The target is a bacterial translation initiation factor.

Target sequence: MQPASPPAIRIGRQTAGRGGKGVTVVVGLPLAGPQLEELCKTLKRKCGCGGTVRGRTIEIQGDQRDRLVAELLALGYRDVKKAGG

Starting nanobody, numbered sequentially rather than by an antibody scheme: EVQLVESGGGLVQPGGSLRLSCAASGFTFFLYAMSWVRQAPGKGLEWIGRIFPVGPTYYNPSLKSLVTISRDNSKNTLYLQMNSLRAEDTATYYCAREEYDVSTGTFSMDIWGQGTTVTVSS

Predicted structure:
């Protein structure tokens, strides 16, 4: 039985104006702002890339979709899906 | 500095219960999987279980009915509840931080506490 509708975590790419490199955007994390900032720092370190928190999303430079799926699954998140691509 | 400090060990009678704590500091606790491991005198390390920051806890099948691992991320503390203790549960109990390596697809235990000793004896 699935729990009642928690938001799915989506990991997509946004490439506007960047010649295909763009950023990877993580949406749907059930974290407060300070926790989002700490997670962002960790993901930047693991990916070796720049990144920032924007509202309730995390942006990581480049196309890090596959890596970020693996990293979030390793934290125990279960409903993580790549989007786009 | 990164530290893990176990506490709550001591002498307990067979059939008794005990809760161990592991206080974490120097790192962002809520972003790490954590494990409990024990070592009985003269024996090798025996993995007890792993708890993820979010979602599931996994147990050594041989110990699953005897232990419960929990965590309180607001207090940076990991717990091990043990019930129906037996003499063979006498051991030093360690908590460990697990780091995930995407390139190998594996967890490894990179930071360990110094352990707390549980003695089950009448």

Every structure and binding outcome here comes from prediction, and none has been measured.

## Variant 1: Phe30Thr

Phe30 lies in the nanobody's first binding loop, CDR1. Its contacts are unknown, since the starting design cannot be placed reliably on the target. Phe30Thr is predicted to weaken binding. The variant's placement is also uncertain, so contacts offer no explanation.

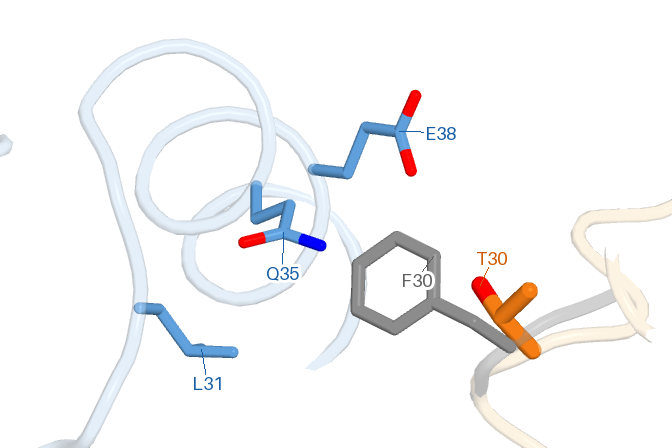
Phe30Thr near target Leu31, Gln35 and Glu38, with the old side chain gray, the new one orange and target residues blue. The close-ups each come from a single predicted structure, whose polar contacts are dashed; the text goes by what most predictions agree on, which may be fewer bonds.

## Variant 2: Phe30Trp+Leu31Arg

Phe30Trp+Leu31Arg puts a larger ring and a positive charge into CDR1, at positions with no established partners. The pair is predicted to be harmful relative to the start. No dependable binding arrangement emerges, and neither substitution can be singled out.

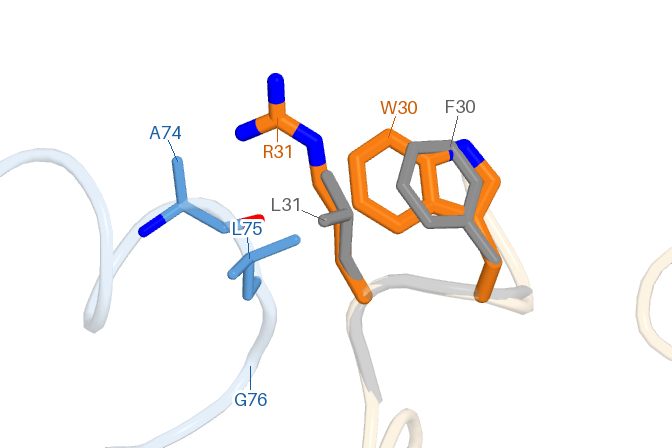
Phe30Trp+Leu31Arg near target Ala74, Leu75 and Gly76, with the old binder laid onto the new pose.

## Variant 3: Val54His

In CDR2, Val54His exchanges a small hydrophobic residue, its contacts likewise unknown, for a polar ring. Predicted binding weakens. With the complex still uncertain, the cause is unclear, and the start remains the best design so far.

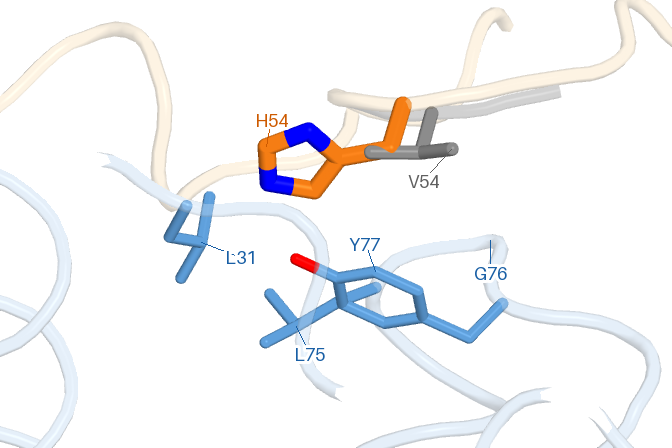
Val54His beside target Leu31, Leu75, Gly76 and Tyr77.

## Variant 4: Ser103Asp

Ser103Asp adds a negative charge to CDR3, where the serine has no assignable partner. This is predicted to strengthen binding, and the substitution is carried forward.

The nanobody now takes a defined position, with Asp103 forming a salt bridge to Arg67 on a target helix. A polar group that reaches farther than serine's hydroxyl may suit this spot, though the charge itself need not be the reason.

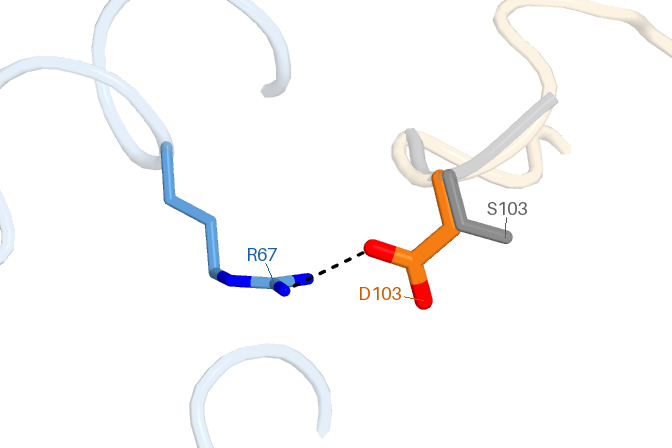
Ser103Asp and target Arg67.

## Variant 5: Tyr100Phe+Val102Ala

Tyr100Phe+Val102Ala trims two CDR3 side chains. Tyr100 rests against target Ala74 and makes a backbone hydrogen bond to Lys46, while Val102 leans on target Arg67. Together the substitutions are predicted to be helpful, and both join the best design so far.

Phe100 keeps the hydrogen bond and lies against target Ala70 and Glu71 as well as Ala74. Ala102 still meets Arg67. Alanines leave a shallow, nonpolar surface on a helix, which may favor a ring without a hydroxyl, but the gain belongs to the pair.

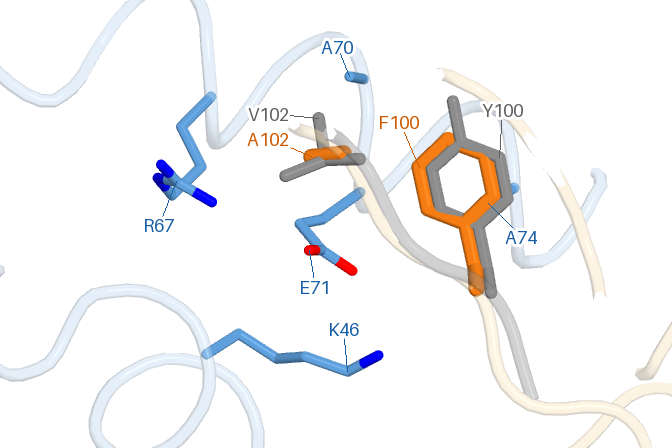
Tyr100Phe+Val102Ala with target Lys46, Arg67, Ala70, Glu71 and Ala74.

## Variant 6: Phe107Ser

Phe107, farther along CDR3, also touches target Ala74. Phe107Ser, which replaces its ring with a small polar group, is predicted to weaken binding. Serine makes no lasting contact with the target, probably because it is too short, and Phe107 stays.

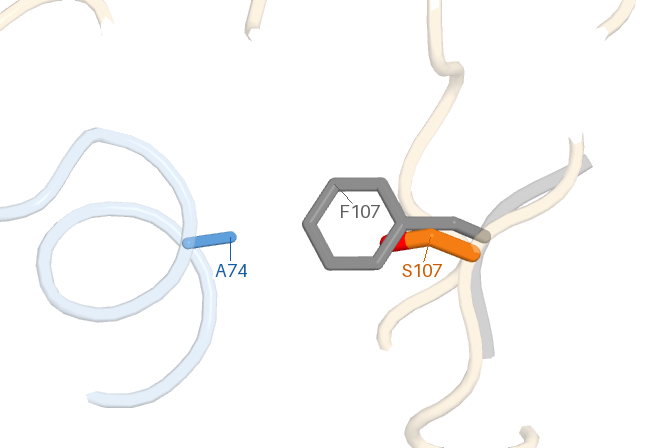
Phe107Ser and target Ala74.

## Variant 7: Leu31Val+Asp103Met

The nanobody's Leu31 sits against target Glu38 and Leu39, and Asp103 pairs with target Arg67. Leu31Val+Asp103Met is predicted to be very harmful.

Val31 touches target Leu39 and Thr42 but not Glu38, while Met103 only grazes Arg67. Altered packing in CDR1, the loss of a polar partner for the arginine, or both could be responsible.

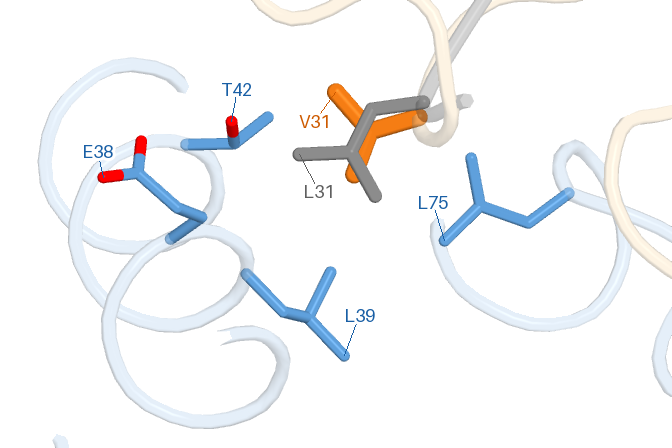
Leu31Val among target Glu38, Leu39, Thr42 and Leu75.

## Variant 8: Phe52Leu

Phe52 in CDR2 covers target Ala74, Leu75 and Gly76, where a helix gives way to a loop. Phe52Leu is predicted to strengthen binding and is kept.

Leu52 gives up Ala74 but holds Leu75 and Gly76, and the nanobody's Pro56 now reaches Gly76 too. A smaller side chain that is still hydrophobic may let CDR2 settle closer around the end of the helix.

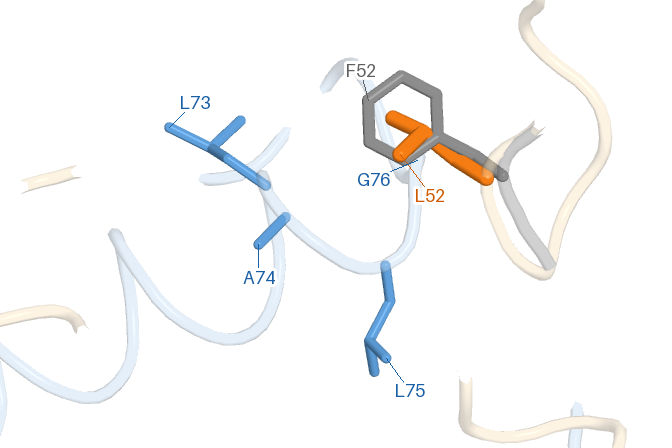
Phe52Leu beside target Leu73, Ala74, Leu75 and Gly76.

## Variant 9: Leu52Asn

Leu52Asn changes the residue lying on target Leu75 and Gly76 to a polar one of similar size. Predicted binding weakens sharply.

Asn52 merely brushes target Ala74, Leu75 and Gly76, and Pro56 loses its contact with Gly76. Size alone does not seem to be enough. An amide pays a price for leaving water, and this largely nonpolar patch probably offers little in return.

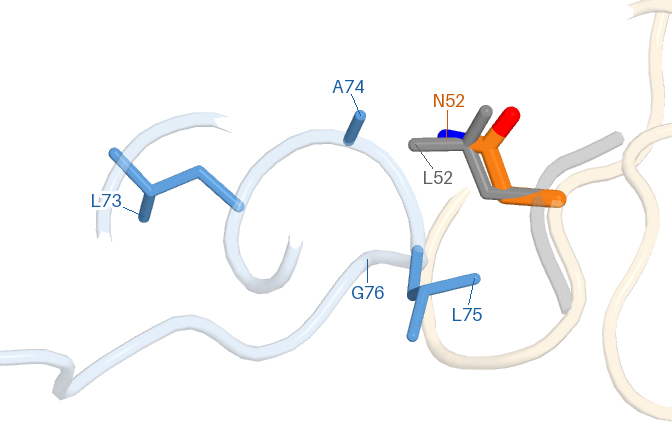
Leu52Asn beside target Leu73, Ala74, Leu75 and Gly76.

## Variant 10: Leu31Tyr+Leu52Asp

Leu31Tyr+Leu52Asp replaces two nanobody leucines, the first touching target Glu38 and Leu39, the second Leu75 and Gly76. The combination is predicted to be very harmful.

The nanobody no longer has a reliable placement. Tyrosine might crowd the helix, and aspartate might bring a charge against nonpolar surface, but there are no trustworthy contacts to check either idea.

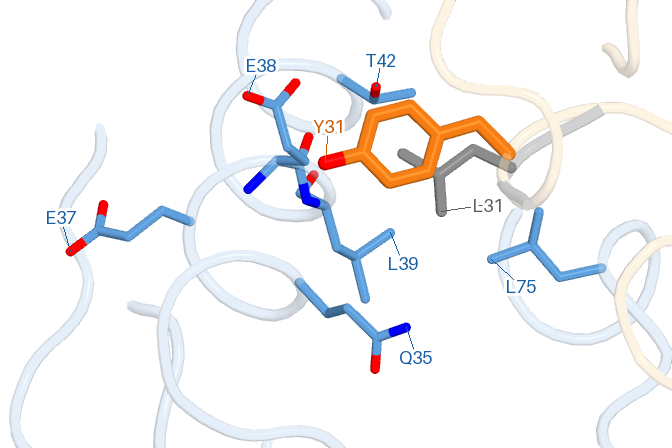
Leu31Tyr near target Glu38, Leu39, Thr42 and Leu75, with the variant laid onto the earlier design's pose.

## Variant 11: Phe100Trp

Phe100 spans target Ala70, Glu71 and Ala74, with its backbone bonded to Lys46. Enlarging the ring through Phe100Trp is predicted to weaken binding greatly.

Trp100 retains the backbone bond and Ala74 but loses Ala70 and Glu71. The nanobody's Phe107 also comes away from Ala74. The bulkier ring seems to fit this surface poorly and to disturb its neighbor, so a larger side chain ends up covering less of the helix.

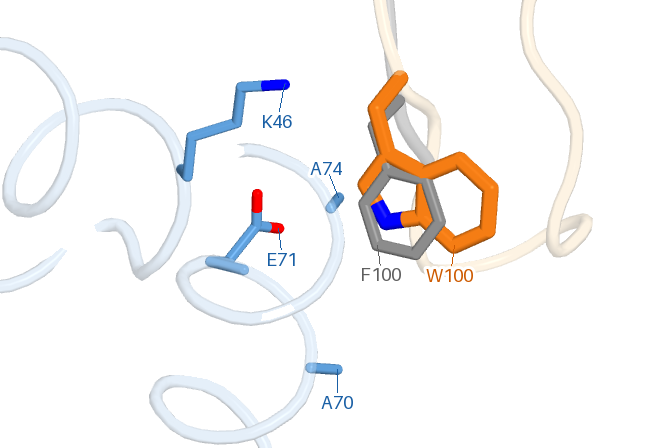
Phe100Trp with target Lys46, Ala70, Glu71 and Ala74.

## Variant 12: Asp103Gln

Asp103Gln puts a neutral amide in place of the acid paired with target Arg67. The change is predicted to be harmless, though no real gain, and Asp103 stays.

Gln103 makes only glancing contact with Arg67. The salt bridge therefore looks dispensable in this design, at least when another polar side chain takes the position.

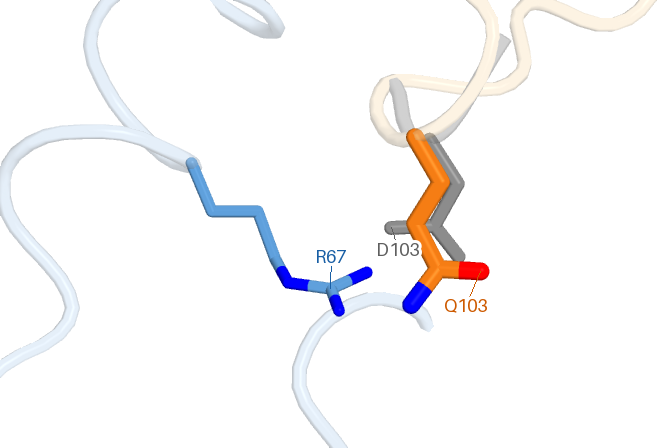
Asp103Gln and target Arg67.

## Variant 13: Tyr32Val+Phe100Trp

Tyr32 in CDR1 just skims target Arg45, while Phe100 lies across Ala70, Glu71 and Ala74. With Tyr32Val+Phe100Trp, predicted binding is much weaker.

Val32 has no persistent partner. Trp100 again keeps only Ala74 and the backbone bond to Lys46, and Phe107 again loses Ala74. New contacts from Val54 to target Leu75 and from Ala102 to target Arg67 do not compensate. Given its effect alone, the tryptophan is probably enough to explain the loss.

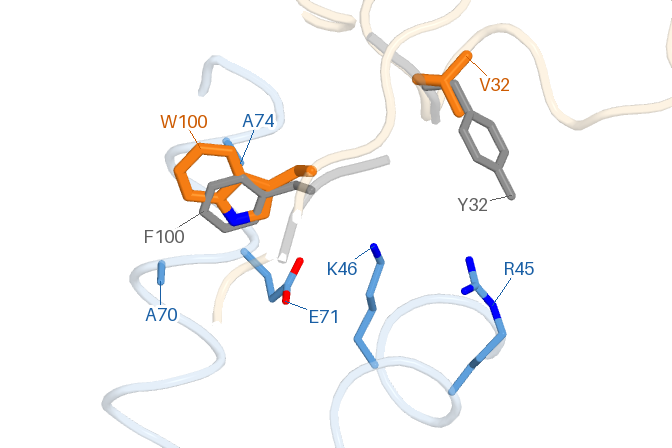
Tyr32Val+Phe100Trp with target Arg45, Lys46, Ala70, Glu71 and Ala74.

## Variant 14: Phe30Ile+Pro56Gly

In the best design so far, Phe30 rests on target Gln35 and Glu38, and Pro56 on target Gly76. Phe30Ile+Pro56Gly is predicted to do substantial harm.

Ile30 reaches only Gln35, and Gly56 has no stable contact. Both loops lose packing, and glycine may also make CDR2 floppier, but the two effects cannot be separated.

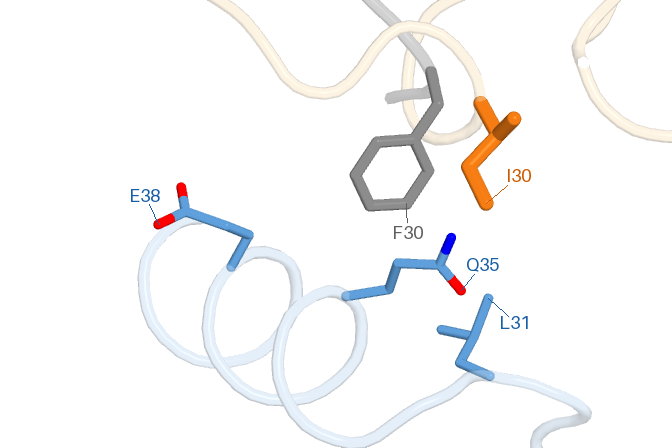
Phe30Ile near target Leu31, Gln35 and Glu38.

## Variant 15: Phe30Tyr+Phe100Ile

Phe30Tyr+Phe100Ile adds a hydroxyl to the ring on target Gln35 and Glu38 and removes the ring on Ala70, Glu71 and Ala74. This is predicted to weaken binding severely.

The variant cannot be positioned with confidence. Branched isoleucine may be a poor substitute for a flat ring against the helix, although Tyr30 could contribute as well.

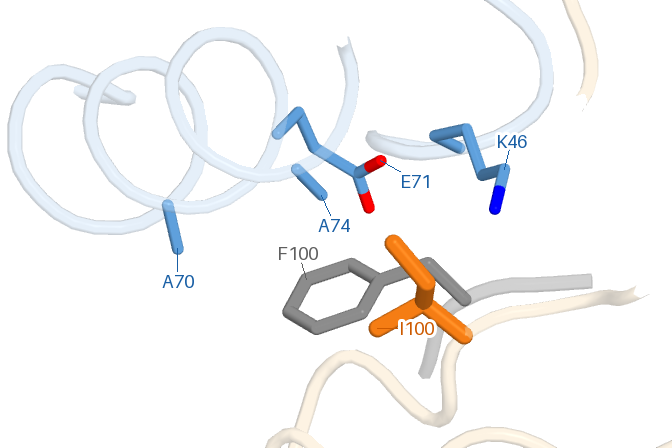
Phe100Ile near target Lys46, Ala70, Glu71 and Ala74, with the variant laid onto the earlier design's pose.

## Variant 16: Thr28His

Thr28 in CDR1 touches target Glu38 and forms a hydrogen bond with it. Thr28His leaves predicted binding essentially unchanged, and the threonine is retained. His28 makes the same contacts, which suggests that hydrogen bonding matters more here than exact shape.

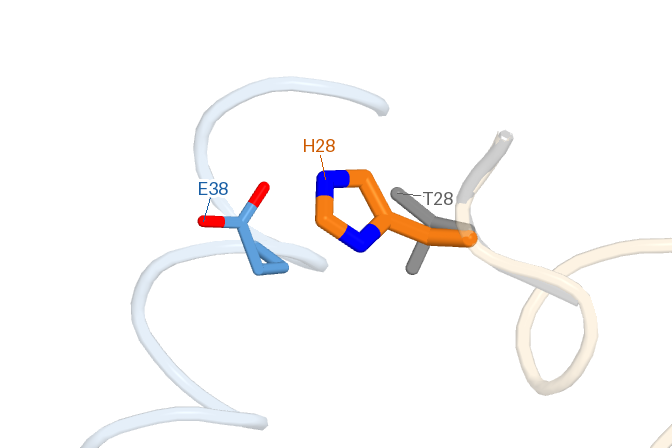
Thr28His and target Glu38.

## Variant 17: Leu31His+Pro53Trp

The nanobody's Leu31 meets target Glu38 and Leu39, and Pro53 in CDR2 meets target Leu75. Leu31His+Pro53Trp is predicted to be highly damaging to binding.

No dependable complex remains to show why. A polar ring may suit Leu39 poorly, or replacing a compact proline with tryptophan may reshape CDR2.

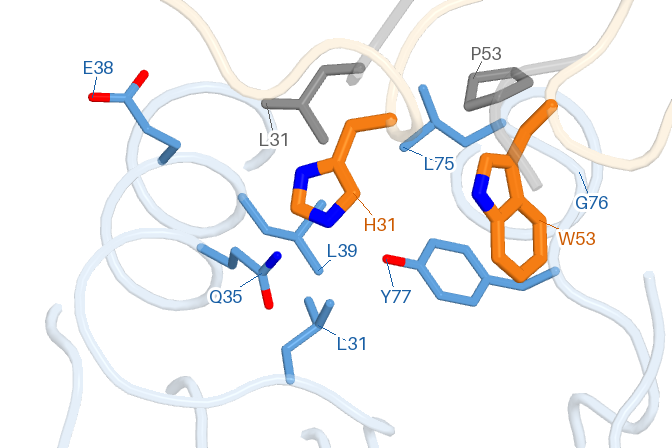
Leu31His+Pro53Trp with target residues including Glu38, Leu39, Leu75 and Tyr77.

## Variant 18: Phe100Asn

Phe100Asn trades the ring on target Ala70, Glu71 and Ala74 for a small amide. The prediction is for much weaker binding.

Asn100 keeps Ala74 and the backbone bond, and it adds hydrogen bonds to target Lys46 and Glu71. Val54 also gains contact with target Leu75. Still, the packing against Ala70 and Glu71 is gone, and hydrogen bonds that compete with water probably cannot make up for it.

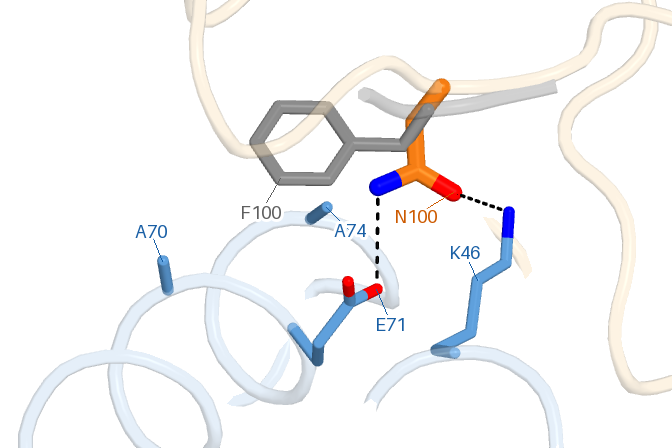
Phe100Asn with target Lys46, Ala70, Glu71 and Ala74.

## Variant 19: Phe107Ile

Phe107Ile replaces the ring touching target Ala74 with a branched hydrophobic side chain. It is predicted to weaken binding considerably.

Like serine, isoleucine fails to stay in contact with the target, and Pro56 also slips off target Gly76. The position seems to need phenylalanine's reach or flat shape, beyond simple hydrophobicity.

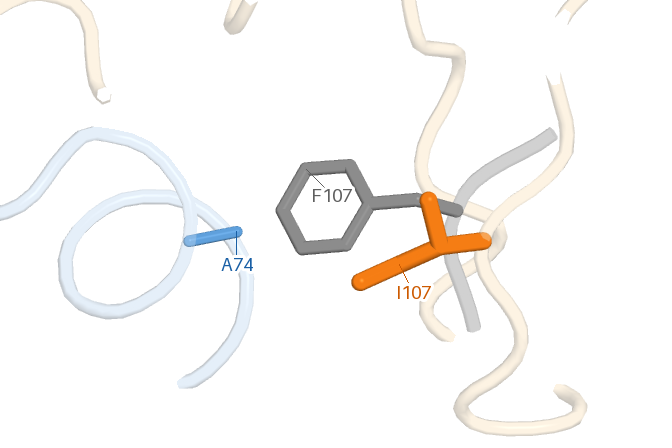
Phe107Ile and target Ala74.

## The overall best design

Variant 8 ranks highest. It carries Phe52Leu+Tyr100Phe+Val102Ala+Ser103Asp, has a confidently modelled interface and is predicted to bind far more strongly than the start.

Its sequence: EVQLVESGGGLVQPGGSLRLSCAASGFTFFLYAMSWVRQAPGKGLEWIGRILPVGPTYYNPSLKSLVTISRDNSKNTLYLQMNSLRAEDTATYYCAREEFDADTGTFSMDIWGQGTTVTVSS

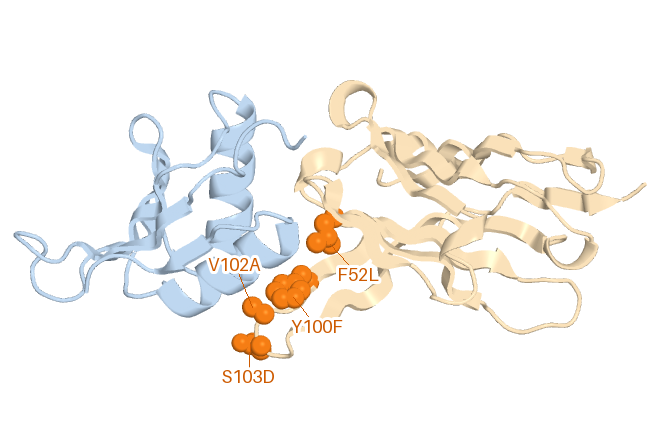
The whole complex, with the target pale blue, the nanobody pale orange and side chains that differ from the start as orange spheres.

## What this target wants from a binder

The predictions favor well-fitted hydrophobic side chains along the target's stretch from Ala70 to Gly76. In CDR3, that means phenylalanine at 100, across Ala70, Glu71 and Ala74, and another at 107, on Ala74. In CDR2, it means leucine at 52, on Leu75 and Gly76. Pro53 and Pro56 share that patch, while Val54 touches target Gly76 and Tyr77 and bonds backbone to backbone with Leu75.

On the target's other helix, the favored design sets Phe30 against Gln35 and Glu38, and its own Leu31 against Glu38 and Leu39, although most evidence for these two comes from paired substitutions.

The polar positions 28 and 103 look more forgiving. Threonine or histidine at 28 can bond to target Glu38, and aspartate or glutamine serves at 103, near target Arg67. The nanobody's Glu99 forms salt bridges with target Arg45 and Lys46, and Ala102 ends up against target Glu71, but neither is tested on its own.

The predictions argue against tryptophan or asparagine at 100, serine or isoleucine at 107, and a polar residue at 52. At these positions they favor preserving close nonpolar packing over adding bulk or hydrogen bonds.